A proline sits in a loop of the target, bacterial ferrous iron transport protein A, beside a strand whose backbone is open to hydrogen bonding. Beyond that strand, helices supply a patch of leucine and isoleucine side chains. Together they form the site for a nanobody.

Target sequence: MSRYRYFPLISAPPERKLRIVEVLGGHGLRKRLFDLGFHKGDEIILDARGLLRGPILVRSVSSDTVVAIGRGIAQKIMVEIISDEE

Starting nanobody: QVQLVESGGGSVQAGGSLRLSCAASGSISSFLAMGWFRQAPGKEREGVAALVVATGYTYYANSVKGRFTVSLDNAKNTVYLQMNSLKPEDTALYYCAAGTGLIVNLGSAGSYAYWGQGTQVTVSA

The two are predicted to dock like this:
């Protein structure tokens, strides 16, 4: 039996490629994140510029999208680290 | 409750510069981001530049990178857009916007809750 290792976006290492595994919370939150381009399976990078305090920044791997996210919401976005393949 | 008022628009020849200002009627410290959008006749409103208020992080659309600079004066509750090397395709009505939610897609108009009335920028060839 294998166990996937995932954790809140707020706890992820910066400048590492991440995959969105799950979005916790109600239907309203999931809808808003979906409309902003945050889908289960999307690949994102947590921007290192920040951030002991204030909103976090997330860049899409595949587009020019940059999203600022409050830390409370970032605790509800579950991610896993994707190893860079050479 | 917050009002945004743009100023600094006008007419200029290609290659020229303009500086836009956006004054907020109240404190901007509670905003997540402030940004500039533009709309040319017959086109959708598009993101130009944005700034995350708490950190000073800046975002620019590819079409304006290296030519436009967004900045913030917290003491005056004012955001600026310095526009250099202007081109005729920069002609548009420019809007200031503020996002107050916990999530803002910096380049997306749908993420912003407060809007100014706009200031016209016209760039002649």
């Amino acid at each position: 039996m294998s166990r996937y290792r995932y954790f809140p976006l707020i706890s992820a290492p910066p400048e590492r490629k991440l995959r969105i595994v799950e979005v916790l919370g109600g239907h309203g939150l999931r809808k808003r994140l979906f409309d902003l381009g945050f889908h289960k399976g999307d690949e994102i990078i947590l921007d290192a510029r920040g951030l002991l305090r204030g909103p976090i920044l997330v860049r899409s791997v595949s587009s020019d999208t940059v999203v600022a996210i409050g830390r409370g919401i970032a605790q509800k976005i579950m991610v896993e680290i994707i190893s860079d393949e050479e | 409750q917050v009002q945004l008022v743009e100023s600094g628009g006008g007419s200029v020849q290609a290659g020229g510069s303009l500086r836009l200002s956006c004054a907020a009627s109240g404190s901007i410290s509670s905003f997540l981001a402030m940004g500039w959008f533009r709309q040319a006749p017959g086109k959708e409103r598009e993101g130009v530049a944005a700034l995350v208020v708490a950190t000073g992080y800046t975002y620019y659309a590819n079409s304006v990178k290296g030519r436009f600079t967004v900045s913030l004066d917290n003491a005056k509750n004012t955001v600026y857009l310095q526009m250099n090397s202007l081109k005729p395709e920069d002609t548009a009505l420019y809007y200031c916007a503020a996002g107050t939610g916990l999530i803002v897609n910096l380049g997306s108009a749908g993420s912003y809750a407060y809007w100014g009335q706009g200031t016209q920028v016209t760039v002649s060839a």

All structures and binding outcomes here come from computed predictions, not measurements. Numbering runs sequentially along each chain rather than following an antibody scheme.

At the start, the binder's CDR3 loop pairs backbone to backbone with target Val66, Ala68 and Gly70, while CDR1 and CDR2 meet the proline, target Pro55. Each trial makes substitutions in the baseline, the best binder so far.

## Trial 1: Ala54 and Ser111

The substitutions are Ala54 to Leu and Ser111 to Tyr. The original residues only graze target Pro55 and Leu36, respectively. Following these changes, the binder is predicted to bind far more weakly. No reliable pose emerges, so contacts cannot explain the loss, though either larger side chain might crowd the interface rim.

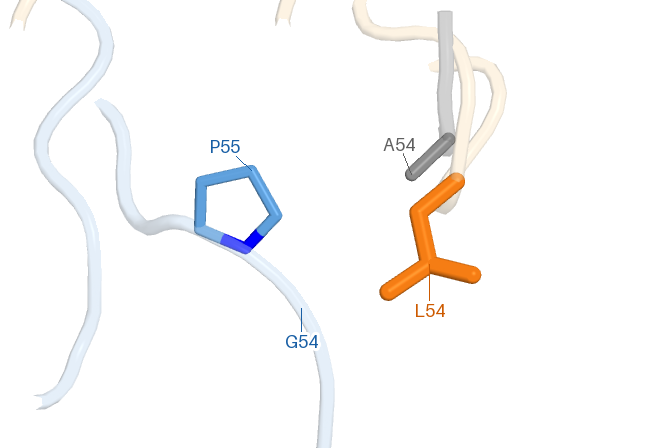
Binder Ala54 to Leu beside target Gly54 and Pro55, with the old side chain gray, the new one orange and target residues blue. These views use one predicted model apiece and draw its polar contacts as dashes; the description keeps to bonds found in a majority of the models.

## Trial 2: Leu102 and Asn105

Leu102 to Tyr comes with Asn105 to Asp. Leu102 bonds to the backbone of target Gly70 and rests against Ile73, while Asn105 lies on target Val67. Benchmarked against the baseline, the variant ranks about equally for predicted binding and is not kept. These contacts persist, and binder Ile103 adds a backbone hydrogen bond to target Arg32. Backbone pairing can survive a change of side chain, which may explain the tolerance.

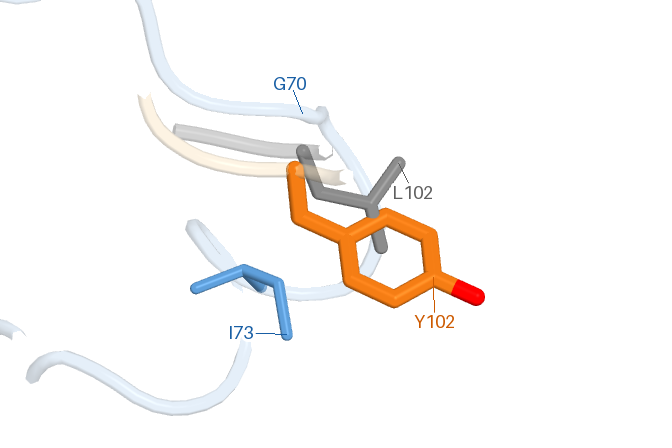
Binder Leu102 to Tyr beside target Gly70 and Ile73.

## Trial 3: Tyr57, Leu106 and Ser111

This trial combines Tyr57 to Phe, Leu106 to Phe and Ser111 to Tyr. Tyr57 covers target Leu57 and Val66, Leu106 both touches and pairs with that valine, and Ser111 skims target Leu36. For this combination, predicted binding is far lower, and the complex cannot be modelled reliably. Tyr111 is a suspect because it also appears in trial 1, but it is never tested alone.

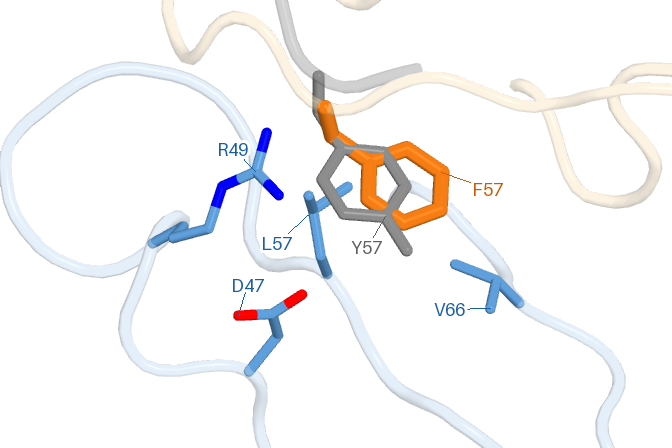
Binder Tyr57 to Phe among target Asp47, Arg49, Leu57 and Val66.

## Trial 4: Leu32, Val52 and Val104

Leu32 to Phe and Val52 to Ile alter two residues touching target Pro55, while Val104 to Pro alters the backbone partner of target Ala68. Following these substitutions, the binder is expected to bind far more weakly, and its placement is uncertain. Proline lacks an amide hydrogen and constrains the backbone, so disrupted strand pairing is a plausible cause.

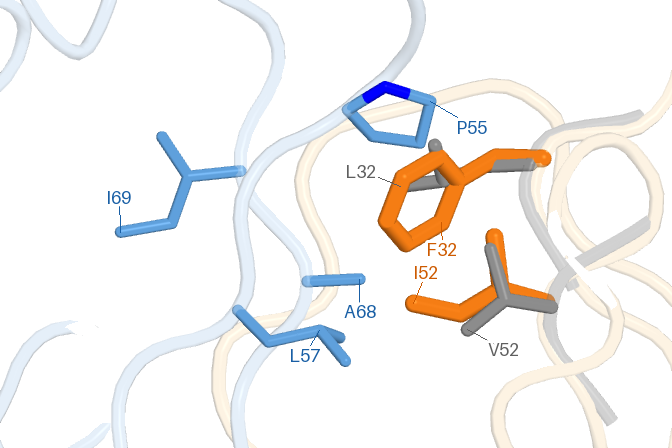
Binder Leu32 to Phe and Val52 to Ile, laid onto the earlier pose, near target Pro55 and Ala68.

## Trial 5: Tyr59, Leu102 and Val104

The substitutions are Tyr59 to Arg, Leu102 to Phe and Val104 to Thr. Tyr59 leans on target Val66, and the others pair with target Gly70 and Ala68. Benchmarked against the baseline, the variant ranks lower for predicted binding. Those contacts survive, and Arg59 adds a salt bridge and a hydrogen bond to target Asp64. The contacts do not explain the decline.

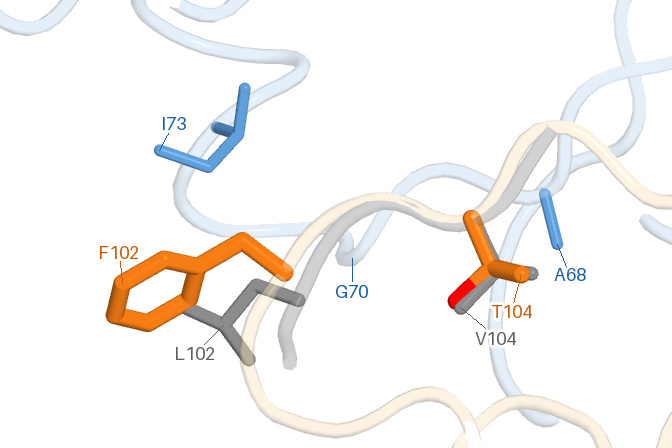
Binder Leu102 to Phe and Val104 to Thr beside target Ala68, Gly70 and Ile73.

## Trial 6: Ile103 and Asn105

Ile103 to Ser accompanies Asn105 to Ser. Ile103 nestles among target Leu33, Leu36, Ile69 and Ile73, and Asn105 meets target Val67. For the double serine, computed binding is far lower, with no dependable pose. A small polar residue at 103 probably leaves the hydrophobic patch poorly covered, although Ser105 may contribute.

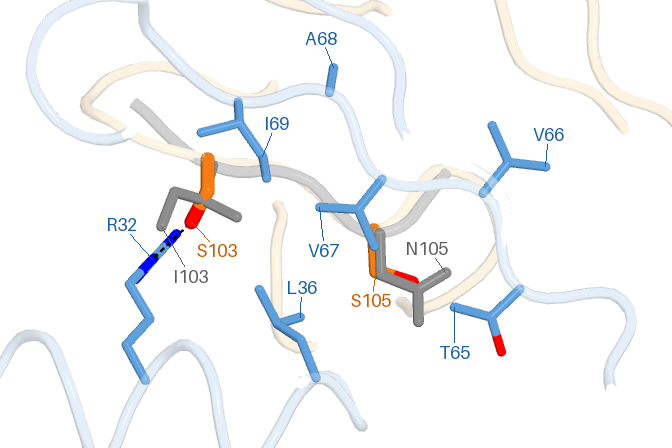
Binder Ile103 to Ser and Asn105 to Ser near target Leu36, Val67 and Ile69.

## Trial 7: Tyr57 and Leu102

Tyr57 to Leu replaces the ring lying on target Leu57 and Val66, and Leu102 to Gln puts an amide beside target Ile73. Following these substitutions, the binder is predicted to bind more strongly, and it becomes the baseline.

Binder Leu57 still touches target Leu57 but trades Val66 for Arg49. Gln102 retains the contacts with target Gly70 and Ile73, while binder Ile103 loses its packing with target Ile69. Leucine may fit better toward the target loop, or glutamine may suit a partly exposed position; the trial cannot separate them.

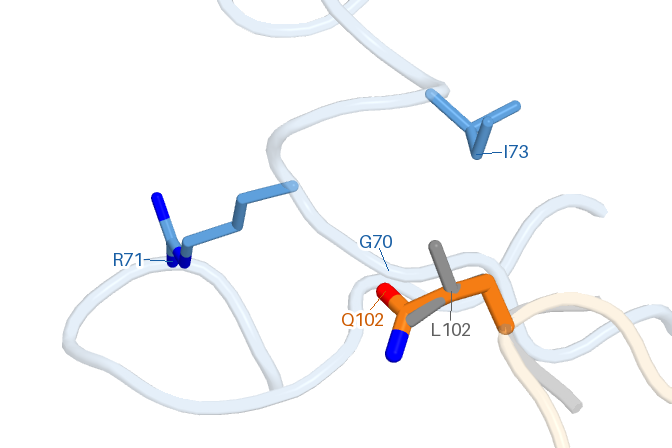
Binder Leu102 to Gln beside target Gly70, Arg71 and Ile73.

## Trial 8: Leu57 and Tyr59

Binder Leu57 to Asn is paired with Tyr59 to Leu. The leucine contacts target Arg49 and Leu57, and the tyrosine target Val66. Benchmarked against the baseline, the variant ranks about level in predicted binding and is set aside. Both positions keep their partners, Asn57 hydrogen-bonds to the backbone of target Arg49, and binder Thr55 meets target Gly54. The new bond may only repay the cost of removing water from the amide.

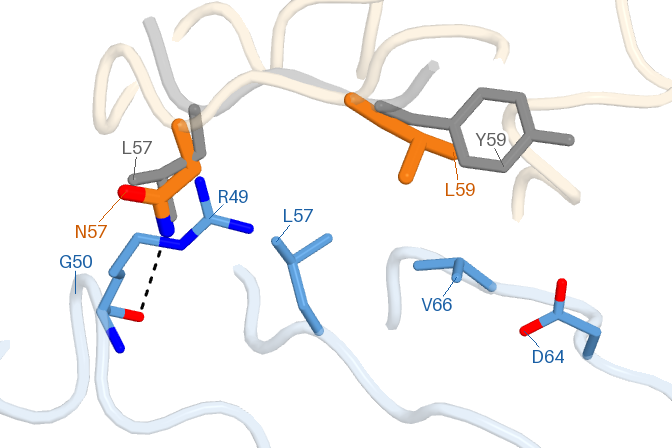
Binder Leu57 to Asn and Tyr59 to Leu near target Arg49, Leu57 and Val66.

## Trial 9: Ala54, Thr55 and Asn105

Here the substitutions are Ala54 to Glu, Thr55 to Asn and Asn105 to Ala. Ala54 and Thr55 only brush the target's proline loop, while Asn105 rests on target Val67. For this trio, predicted binding is higher, and all three enter the baseline.

Glu54 lies against target Gly54 and Pro55, Asn55 hydrogen-bonds to the backbone of target Arg53 and Pro55, and binder Leu57 reaches target Gly50. Ala105 makes only light contacts. A closer grip on the loop is a likely reason, though no single substitution can take the credit.

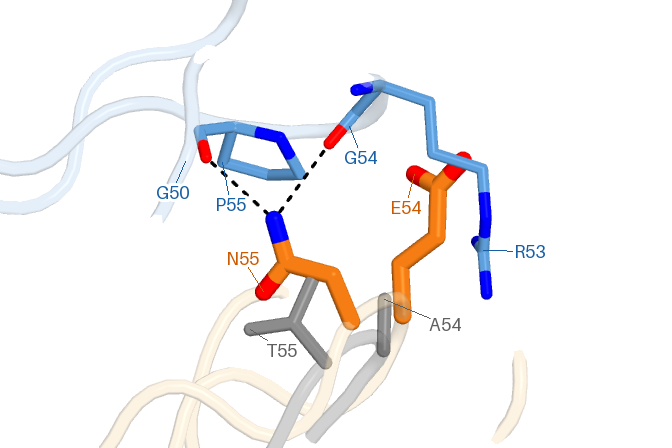
Binder Thr55 to Asn and Ala54 to Glu beside target Gly50, Arg53, Gly54 and Pro55.

## Trial 10: Leu32 and Ala33

Leu32 to Phe comes with Ala33 to Val. Leu32 touches target Pro55 and Ala68, whereas Ala33 has no lasting contact. Following these changes, the binder is predicted to bind about as strongly as before, so the baseline stands. Phe32 extends to target Ile69 and Gly70 and Val33 grazes target Ala68, but binder Glu54 loses target Gly54, perhaps offsetting the gain. This suggests that Phe32 alone does not explain trial 4.

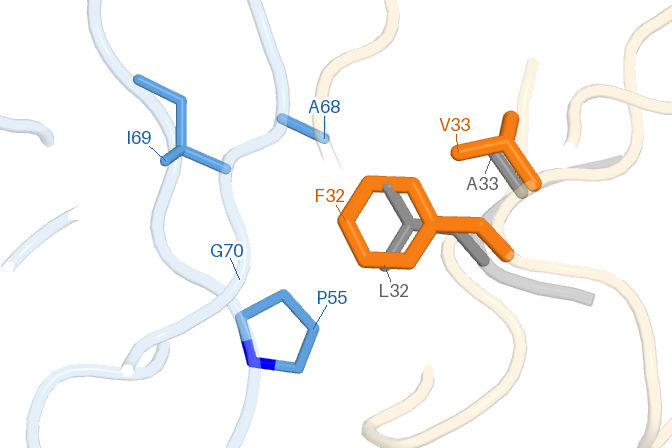
Binder Leu32 to Phe and Ala33 to Val near target Pro55, Ala68, Ile69 and Gly70.

## Trial 11: Asn55, Ile103 and Ala105

This trial makes Asn55 to Ala, Ile103 to Leu and Ala105 to Gly. Asn55 bonds to the target loop, Ile103 contacts target Leu33 and Ile73, and Ala105 skims the strand. Benchmarked against the baseline, the variant ranks lower for modelled binding.

Ala55 cannot make the side-chain hydrogen bonds, and binder Glu54 slips off target Gly54. Leu103 spreads across the hydrophobic patch but loses target Ile73. These losses may outweigh the added packing, including that of binder Leu106 against target Leu57 and Val66.

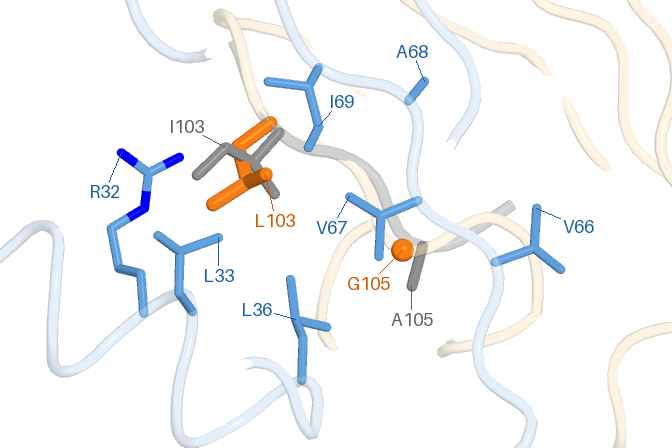
Binder Ile103 to Leu and Ala105 to Gly among target Arg32, Leu33, Leu36, Val67 and Ile69.

## Trial 12: Ala105 and Gly107

Ala105 to Gly now accompanies Gly107 to Leu. Ala105 lightly touches target Leu36 and Thr65 through Val67, and Gly107 grazes target Val66. For this pair, predicted binding is roughly steady, and neither is kept. Gly105 stays in light contact, Leu107 finds no stable partner, and binder Leu106 gains target Leu57. Glycine seems tolerated at 105, pointing to position 55 or 103 for the previous loss.

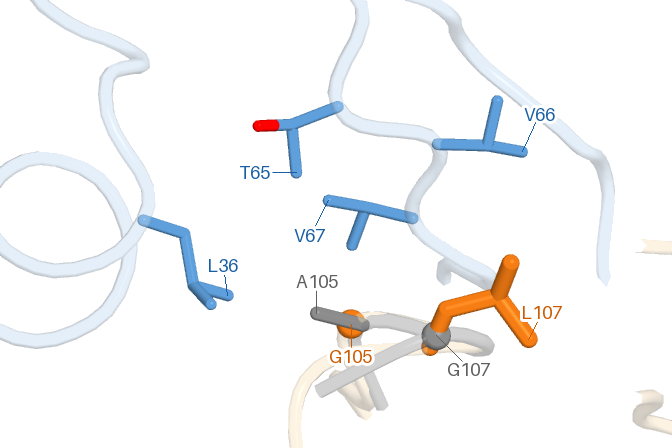
Binder Ala105 to Gly and Gly107 to Leu near target Leu36, Thr65, Val66 and Val67.

## Trial 13: Ala105 and Gly107 again

Ala105 to Met and Gly107 to Val enlarge the same lightly touching residues. Following these substitutions, the binder is expected to bind more weakly. Met105 presses against target Leu36, Thr65 and Val67, while Val107 makes no consistent contact. Methionine may crowd the paired strands, or branched valine may strain the binder's loop.

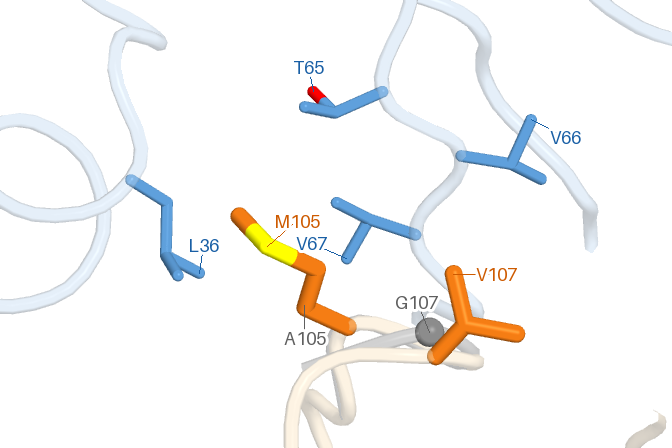
Binder Ala105 to Met and Gly107 to Val near target Leu36, Thr65, Val66 and Val67.

## Trial 14: Glu54 and Ile103

Glu54 to Lys reverses a charge beside target Gly54 and Pro55, and Ile103 to Phe enlarges the residue touching target Leu33 and Ile73. Benchmarked against the baseline, the variant ranks far lower for predicted binding. Lys54 keeps only target Pro55. Phe103 reaches target Leu29, Arg32, Leu33, Leu36 and Ile69 but leaves Ile73. The ring may fit poorly despite its reach, and lysine may be unwelcome near the target loop's arginines.

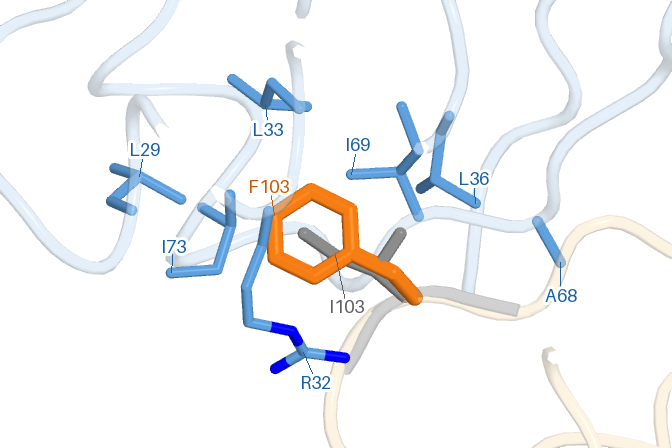
Binder Ile103 to Phe among target Leu29, Arg32, Leu33, Leu36, Ile69 and Ile73.

## Trial 15: Glu54, Val104 and Leu106

The substitutions are Glu54 to Gln, Val104 to Met and Leu106 to Thr. Glu54 sits on the proline loop, and the others pair with target Ala68 and Val66. For this set, computed binding is lower. The pairing holds and Thr106 adds a hydrogen bond to the backbone of target Val66. However, Gln54 loses target Gly54, and binder Lys65 approaches the like-charged target Arg59. Either could contribute to the decline.

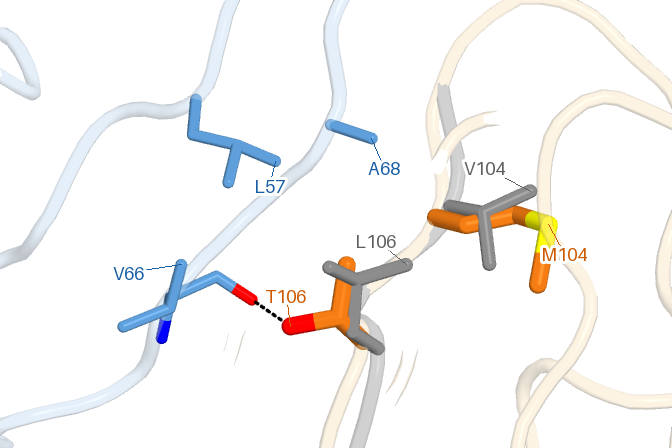
Binder Leu106 to Thr and Val104 to Met beside target Leu57, Val66 and Ala68.

## Trial 16: Thr58 and Gln102

Thr58 to Leu is combined with Gln102 to Ile. The original residues hydrogen-bond through their backbones to target Arg49 and Gly70, respectively. Following these changes, the binder is predicted to bind far more weakly.

Both bonds disappear. Ile102 moves into the hydrophobic patch, its backbone bonding to target Arg32, and binder Leu106 loses target Ala68. The binder appears to shift, showing how a side-chain change can cost a backbone contact.

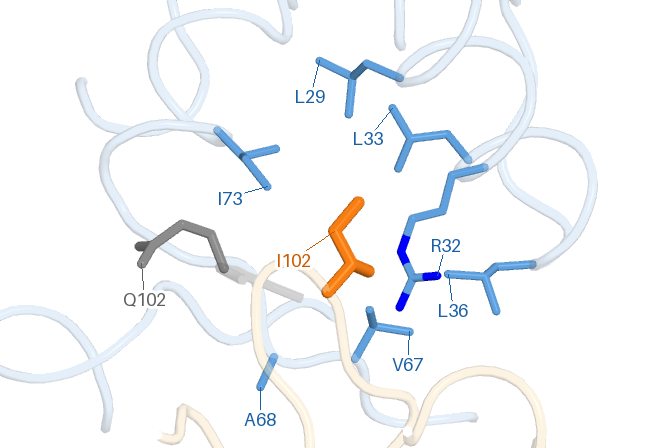
Binder Gln102 to Ile, with the old binder laid onto the new pose, near target Arg32, Leu33, Leu36 and Ile73.

## Trial 17: Ile103, Ala105 and Leu106

This trial combines Ile103 to Arg, Ala105 to Val and Leu106 to Asp. Ile103 occupies the hydrophobic patch, Ala105 skims the strand, and Leu106 pairs with target Val66 while touching Ala68. For this variant, predicted binding is far lower, and no trustworthy pose is found. Placing charges against nonpolar surface is a likely cause.

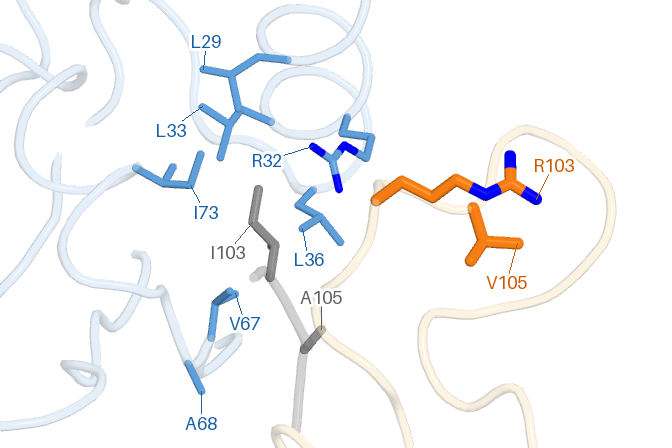
Binder Ile103 to Arg and Ala105 to Val, laid onto the earlier pose, near target Leu33, Leu36, Val67 and Ile73.

## What the target wants

The best design is the baseline from trial 9, carrying Ala54 to Glu, Thr55 to Asn, Tyr57 to Leu, Leu102 to Gln and Asn105 to Ala. Its predicted binding is far better than that of the start, and its interface is modelled with confidence.

Final sequence: QVQLVESGGGSVQAGGSLRLSCAASGSISSFLAMGWFRQAPGKEREGVAALVVENGLTYYANSVKGRFTVSLDNAKNTVYLQMNSLKPEDTALYYCAAGTGQIVALGSAGSYAYWGQGTQVTVSA

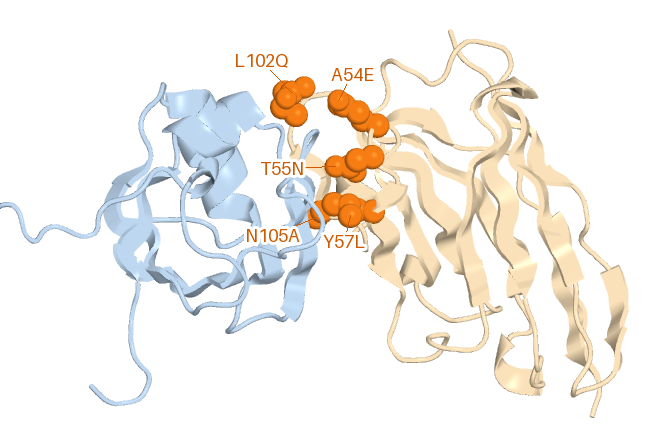
The final complex, with the target pale blue, the binder pale orange and side chains that differ from the start as orange spheres.

The predictions favor a CDR3 whose residues 102, 104 and 106 pair with the backbone of target Gly70, Ala68 and Val66. Glutamine, valine and leucine fill those places, with isoleucine at 103 against target Leu33 and Ile73 and a small residue at 105. Every variant altering 103, 104 or 106 ranks lower, although none is changed alone.

They also favor a close fit around target Pro55, with packing from binder Leu32, Val52 and Glu54 and hydrogen bonds from the Asn55 amide. Nearby, a medium-sized residue at binder position 57 and the Thr58 backbone engage target Arg49, while binder Tyr59 covers target Val66.

With the caution that substitutions come in groups, the predictions argue against proline or charges at binder positions 104 and 106, respectively, and against polar or aromatic residues at 103, lysine at 54 and tyrosine at 111. They favor preserving the backbone pairing and loop fit over simply adding contacts.